# Reading a nanobody interface on a Campylobacter DUF302 protein

The starting design is a 122-residue nanobody that lays its CDR2 loop against the strands of the target, a DUF302 domain-containing protein from Campylobacter. Every structure and outcome here is a computer prediction, and none comes from an experiment.

Target sequence, possibly a single domain: MFEHSKLAKEVNLEMRDTVVVAFGAPKAGTPLMQCEPSIALELPLKMVIYKDNDSKTVVAYRDIKDIAKSYGANCDEVVNKLSAAQSNFFKAITK

Starting design: QVQLQESGGGLVQAGGSLRLSCAASGTIFSNEVMGWYRQAPGKEREFVATIFTERIALYADSVKGRFTISRDNAKNTVYLQMNSLKPEDTAVYYCAVIDLGEGDLPGTPAYWGQGTQVTVSS

Predicted complex (target, then binder):
């Protein structure tokens, strides 16, 4: 995990409670990088969890389908599997 | 190997309170994502709460405002404070560590405790 709000406090800056969780495994990411090597910059996949202005917890992430489109990666089978895995992970931690 | 042990369950009247504990042993998980789940007889296991940091947690709608998840990283322990208990909260409660994808795609908890029974009488 990368705890942005905790790190900000160490340098005497305040921000809303915010953490980034990295998730992914070589078994999932390797086929994608085999198809499009430059997409390695975007791995491991991540989600941000933060408190909004009403102190409600928000979870956000960028769908790998959108990421792959921005790289021009023609890797639909692998991308669709990873997108489903992102959706399942999101459901597991929010539902 | 990580081992999780829940405690603090029991019988309580509606409107009462219980505090569940989940002690983790083996590898220290001060930065792991942890959660509470529950399973009533004849039903599927359902999400109750997830804790990411001491300050950031998520709750199922059915328990918001009544339950509070917390963690003590020094003791490797996660807690669930359950207030205003209702008969529908009756279930076996399980502590879990969430899989972040060590060798496989994440989507389910990686490690479960044995569970602790909570029974809320009307």
């Amino acid at each position: 995990m990368f705890e942005h709000s905790k790190l900000a406090k160490e340098v005497n800056l305040e921000m809303r409670d915010t953490v980034v969780v990295a998730f992914g495994a070589p078994k999932a990411g390797t086929p994608l990088m085999q198809c499009e090597p430059s997409i390695a910059l975007e791995l491991p996949l991540k989600m941000v969890i933060y408190k909004d202005n009403d102190s409600k917890t928000v979870v956000a992430y960028r769908d790998i389908k959108d990421i792959a489109k921005s790289y021009g990666a023609n890797c639909d089978e692998v991308v669709n599997k990873l997108s489903a895995a992102q959706s399942n992970f999101f459901k597991a931690i929010t539902k | 190997q990580v081992q999780l042990q829940e405690s603090g369950g029991g019988l309580v009247q509606a409107g009462g309170s219980l505090r569940l504990s989940c002690a983790a042993s083996g590898t220290i998980f001060s930065n792991e994502v942890m959660g509470w789940y529950r399973q009533a007889p004849g039903k599927e296991r359902e999400f109750v709460a997830t804790i990411f940091t001491e300050r950031i947690a998520l709750y199922a709608d059915s328990v918001k405002g009544r339950f509070t998840i917390s963690r003590d990283n020094a003791k490797n322990t996660v807690y669930l404070q359950m207030n205003s208990l209702k008969p529908e909260d009756t279930a076996v409660y399980y502590c879990a560590v969430i899989d972040l994808g060590e060798g496989d795609l994440p989507g389910t908890p990686a490690y479960w405790g044995q569970g602790t029974q909570v029974t809320v009488s009307s």

Numbering runs sequentially along each chain, with no antibody scheme. In CDR2, the binder's Phe52 and Ile56 cover a hydrophobic patch that includes target Val19, Val21 and Ile49, while its Arg55 forms a salt bridge with target Asp17. In CDR3, Ile98 and Leu100 rest on target Phe89. Framework residues Tyr37 and Phe47 meet the target's C-terminal end.

## CDR3 and its CDR2 neighbours

Trial 1. Binder Gly101, in CDR3, grazes target Gly24 and Ala25. Does G101E enhance predicted affinity over the starting design?

Prediction: No, affinity is comparable, and the change is not kept. Glutamate grazes the same residues, which offer its charge no partner.

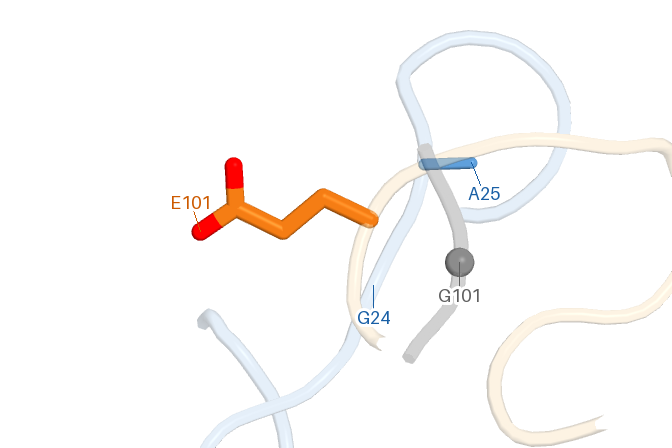
G101E beside target Gly24 and Ala25, with the old side chain gray, the new one orange and target residues blue. The close-ups each come from a single predicted structure, whose polar contacts are dashed; the discussion ignores those that don't recur across predictions.

Trial 2. Binder Gly107, also in CDR3, lightly touches target Asn88, Phe89 and Ala92. Would you expect G107Y to help the binder engage?

Prediction: No, engagement seems unaffected, so glycine stays. The tyrosine lies against target Ala85 and Phe89, but this added contact brings no evident gain.

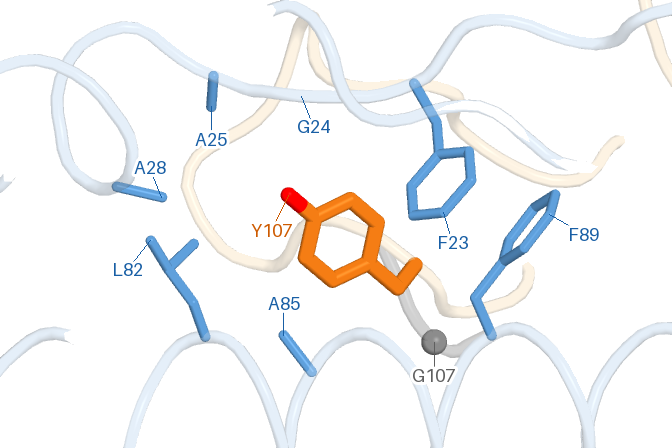
G107Y with nearby target residues, including Phe23, Ala85 and Phe89.

Trial 3. In CDR2, Phe52 contacts target Val21, Ile49 and Ile93, and Ala57's backbone hydrogen-bonds to target Thr57. In CDR3, Gly103 brushes target Ala25, and Asp104 pairs with target Lys27. Does F52Y/A57L/G103I/D104N gain or lose predicted affinity?

Prediction: It loses a great deal and is discarded. No reliable bound arrangement emerges. Burying a tyrosine hydroxyl in a hydrophobic patch could be costly, but the four changes cannot be separated here.

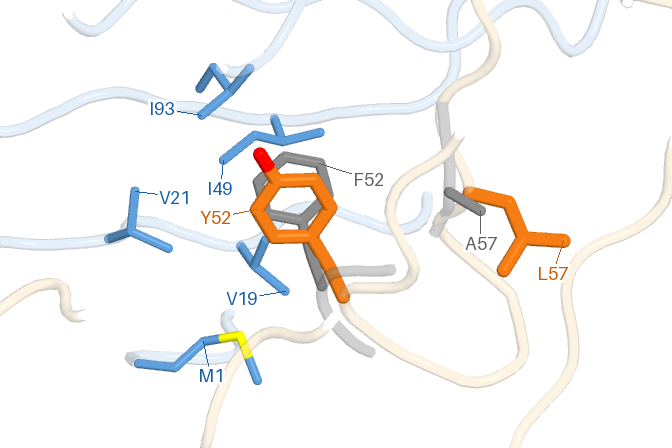
F52Y and A57L with target residues including Val21, Ile49 and Ile93.

Trial 4. Binder Leu100 sits on target Val21 and Phe89 and shares a backbone hydrogen bond with target Gly24. Is L100I worth making?

Prediction: Not for binding, as no change is expected, and leucine stays. Isoleucine keeps Val21 and the hydrogen bond while trading Phe89 for target Phe23. Either aliphatic shape appears to suit this nonpolar spot.

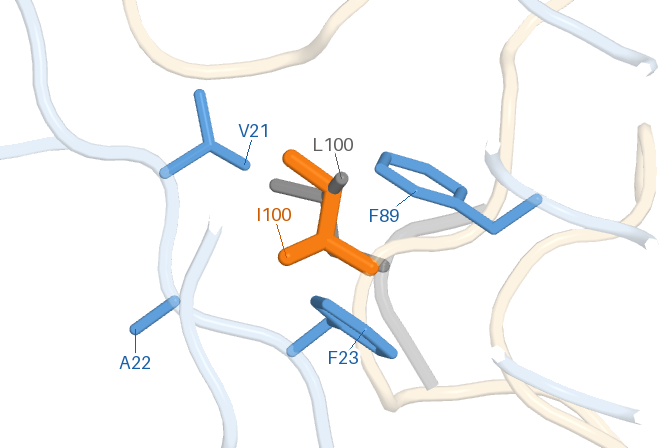
L100I among target Val21, Ala22, Phe23 and Phe89.

## CDR2 along the target's strands

Trial 5. Binder Thr53 rests on target Glu3 and Val19. Does T53N raise, lower or preserve predicted binding?

Prediction: It preserves binding and is not adopted. Asparagine only skims those residues, suggesting that close packing here contributes little.

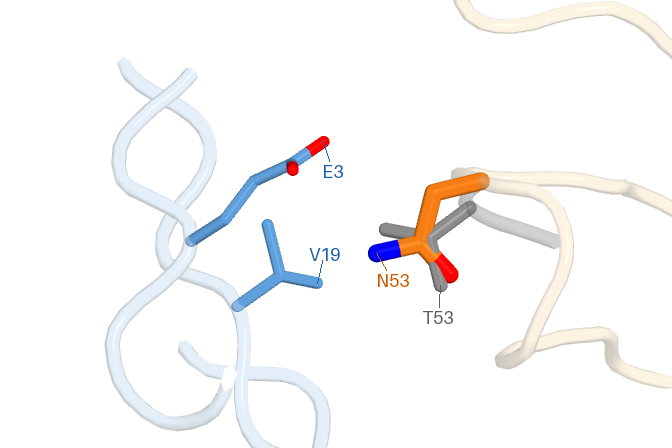
T53N next to target Glu3 and Val19.

Trial 6. Suppose T53M replaces that same threonine against target Glu3 and Val19. What happens to binding?

Prediction: Binding stays put, and threonine remains. Methionine keeps both contacts and reaches target Met1. Binder Arg55 gains a salt bridge to target Glu3 but loses a backbone hydrogen bond to target Lys51. With polar and nonpolar replacements faring alike, this position looks permissive.

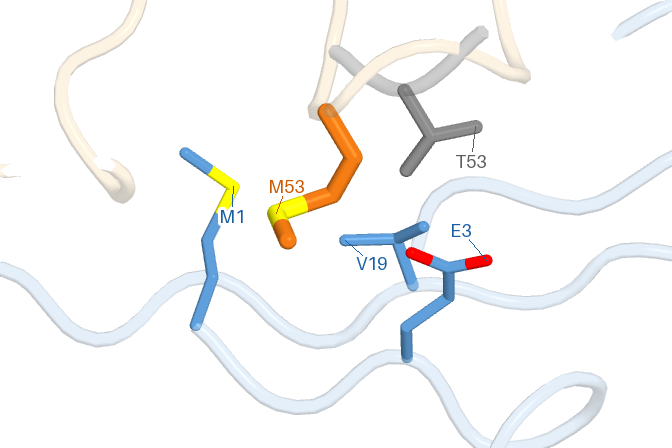
T53M with target Met1, Glu3 and Val19.

Trial 7. Binder Leu58 lies against target Thr57 and Val59. Does L58I show enhanced predicted affinity over the running best?

Prediction: Yes, enhanced, and this becomes the running best. Isoleucine keeps target Thr57 and exchanges Val59 for target Thr94, while binder Pro106 gains contact with target Gly24. Branching closer to the backbone may fit better between the target's strands and its C-terminal helix.

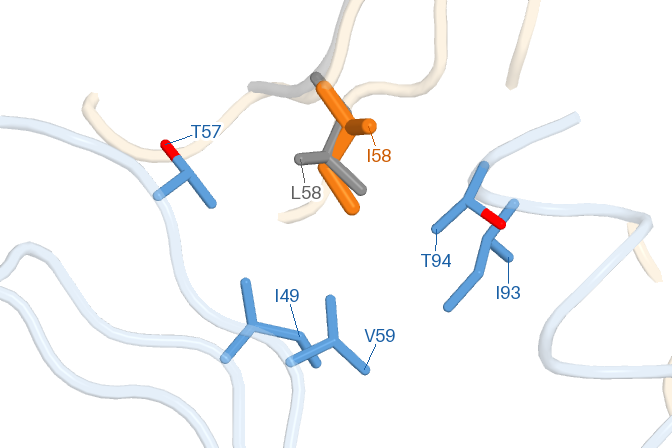
L58I amid target Ile49, Thr57, Val59, Ile93 and Thr94.

## CDR3 beside the target's helices

Trial 8. Binder Ala57 bonds through its backbone to target Thr57. In CDR3, Gly107 and Thr108 graze the target helix around Asn88 and Ala92, and Ala110 has no steady contact. Would you expect A57T/G107N/T108L/A110K to help engagement?

Prediction: No, engagement seems unaffected, and the set is dropped. The new threonine keeps the backbone bond, which needs no particular side chain. None of the new CDR3 residues touches the target consistently, which may explain the flat result.

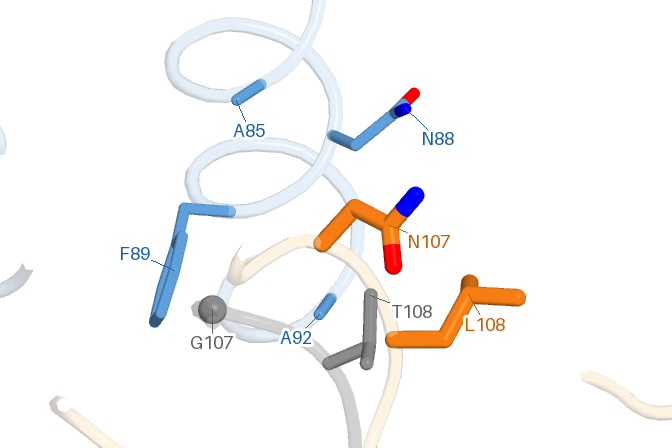
G107N and T108L near target Ala85, Asn88, Phe89 and Ala92.

Trial 9. Binder Gly101 skims target Gly24 and Ala25, and Gly103 skims Ala25. Binder Glu102 and Leu105 make no lasting contact. Does G101E/E102N/G103F/L105P gain or lose predicted affinity?

Prediction: It gains affinity, and all four changes carry forward. Phe103 nestles against target Phe23, Asn88 and Phe89 and forms a backbone hydrogen bond with target Gly24. Asn102 meets target Pro26, Pro105 meets target Ala85, and Glu101 remains peripheral. Aromatic packing and a stiffer loop are plausible reasons, but no single change can take the credit. Only G101E has been tried alone, without effect.

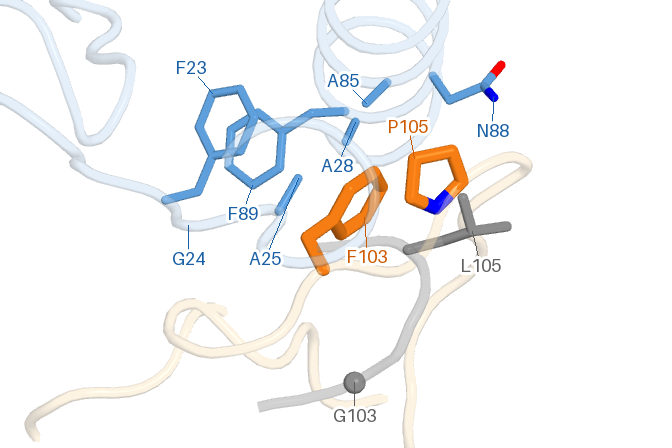
G103F and L105P, with the old binder laid onto the new pose, near target residues including Phe23, Gly24, Ala85, Asn88 and Phe89.

## Polar and nonpolar contacts in CDR2 and CDR3

Trial 10. Binder Thr50, in CDR2, touches target Ile93 and hydrogen-bonds to its backbone. Is T50D worth making?

Prediction: Probably not; binding is predicted to fall sharply, so threonine stays. Aspartate only grazes target Ala92 and Ile93, and the hydrogen bond disappears. Binder Phe47 also loses target Ile93, and Ile98 loses target Phe89. A carboxylate cannot donate a hydrogen bond as a hydroxyl can, and burying its charge is probably expensive.

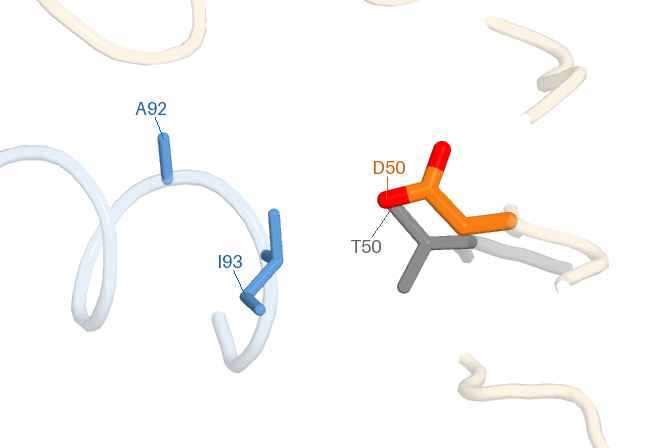
T50D beside target Ala92 and Ile93.

Trial 11. In the running best, binder Ile58 contacts target Ile49 and Thr94. Does I58L raise, lower or preserve predicted binding?

Prediction: It lowers binding, so isoleucine is retained. Leucine returns to target Thr57 and Val59 and gives up Thr94. This mirrors trial 7 with a different CDR3, supporting the inference that side-chain shape matters here.

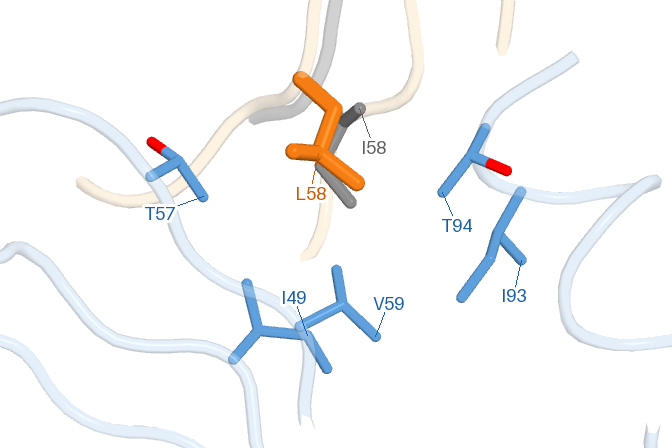
I58L among target Ile49, Thr57, Val59, Ile93 and Thr94.

Trial 12. Binder Asp104 forms a salt bridge with target Lys27. What happens to binding if D104N is introduced alone?

Prediction: Binding holds level, and aspartate stays. Asparagine still leans on Lys27 without the charge pairing, perhaps because water already weakens that salt bridge. D104N alone therefore seems unlikely to explain trial 3, although the surrounding loop has since changed.

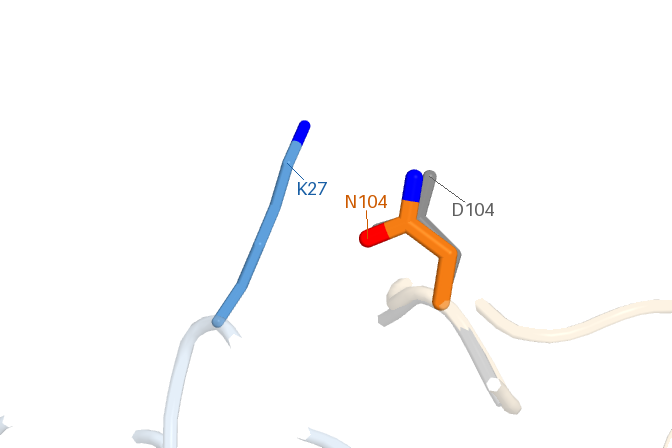
D104N next to target Lys27.

Trial 13. Binder Ile56 fits against target Asp17, Thr18, Val19 and Ile49. Does I56W enhance predicted affinity over the running best?

Prediction: No, it is greatly diminished, and the change is rejected. Tryptophan keeps those contacts and adds target Tyr50, but its neighbours suffer: binder Thr53 leaves target Glu3 and Val19, and Arg55 no longer packs against target Asp17. The large ring probably pushes CDR2 out of its seat.

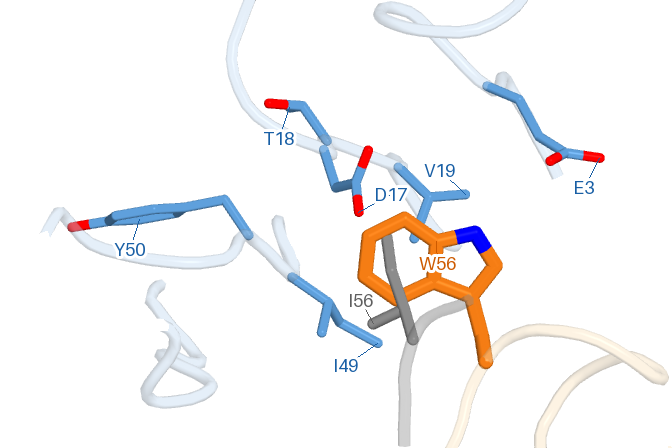
I56W with target Glu3, Asp17, Thr18, Val19, Ile49 and Tyr50.

## CDR1 and the base of CDR3

Trial 14. Binder Phe29, in CDR1, has no steady contact with the target. Would you expect F29L to help engagement?

Prediction: Yes, it should help, and it joins the running best. Leucine makes no steady contact either. Elsewhere, binder Ile58 picks up target Thr57 and Ile98 loses target Ala92. These shifts do not explain the gain, though an effect on loop shape is possible.

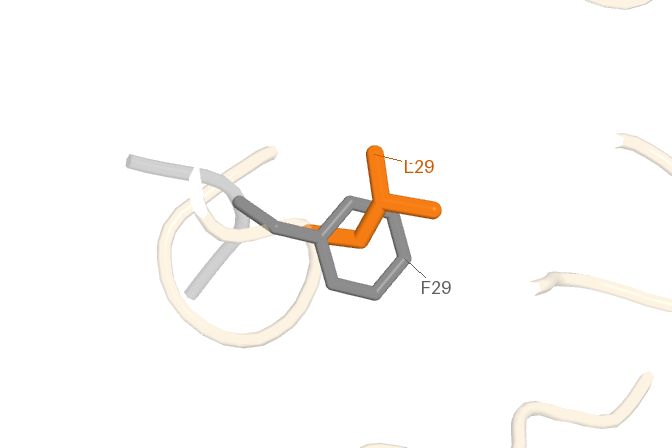
F29L, with no target residue close enough to be drawn.

Trial 15. Binder Thr108 just reaches target Ala92. Does T108L gain or lose predicted affinity?

Prediction: Neither; affinity is conserved, and threonine stays. Leucine presses more closely on Ala92, but binder Phe103 loses its contact there, so one hydrophobic contact may simply replace another.

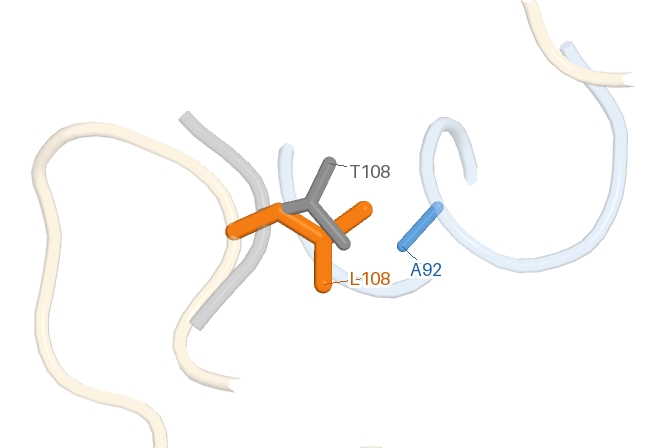
T108L beside target Ala92.

Trial 16. Binder Ala110 makes no lasting contact with the target. Is A110K worth making?

Prediction: Probably not; binding is predicted to fall, and alanine is kept. Lysine finds no target partner, while binder Ile58 loses target Thr57 and Ile98 regains target Ala92. The cause is unclear, especially as this change was part of the neutral set in trial 8.

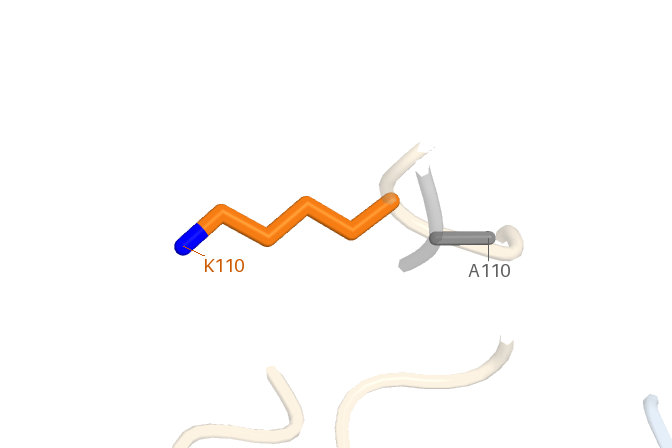
A110K, with no target residue near enough to be drawn.

## What this target wants from a binder

The best design overall comes from trial 14 and carries F29L/L58I/G101E/E102N/G103F/L105P. Its interface is confidently modelled, and its predicted binding is far better than that of the starting design.

Final design: QVQLQESGGGLVQAGGSLRLSCAASGTILSNEVMGWYRQAPGKEREFVATIFTERIAIYADSVKGRFTISRDNAKNTVYLQMNSLKPEDTAVYYCAVIDLENFDPPGTPAYWGQGTQVTVSS

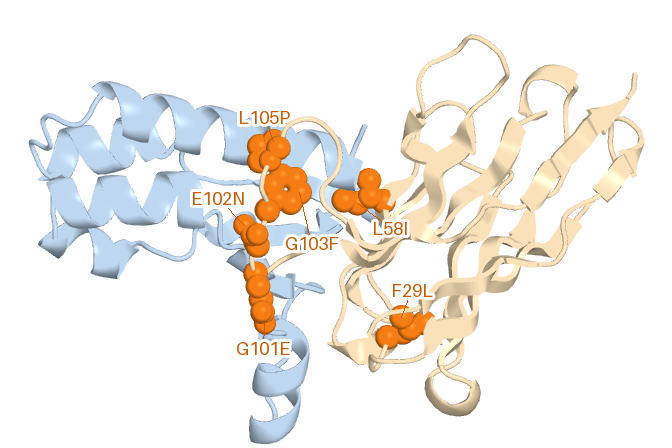
The whole final complex, with the target pale blue, the binder pale orange and side chains that differ from the start as orange spheres.

The predictions favor a closely fitted CDR2. Binder position 50 suits threonine, whose hydroxyl can bond to the backbone of target Ile93. Position 56 suits a compact hydrophobic side chain against target Val19 and Ile49, and position 58 prefers isoleucine to leucine. Binder Tyr37, Phe47, Phe52, Arg55 and Ile98 also hold their contacts in the final design, though none is varied alone.

In CDR3, the predictions favor leucine or isoleucine at 100 and, as a group, Glu101, Asn102, Phe103 and Pro105, with the phenylalanine against target Phe23 and Phe89. Binder positions 53, 104, 107 and 108 tolerate the single changes tried, and extra contact there earns nothing. Leucine at 29 is favored for reasons the contacts leave open.

The changes to avoid, by these predictions, are a negative charge at 50, a bulky ring at 56, lysine alone at 110 and the combination F52Y/A57L/G103I/D104N.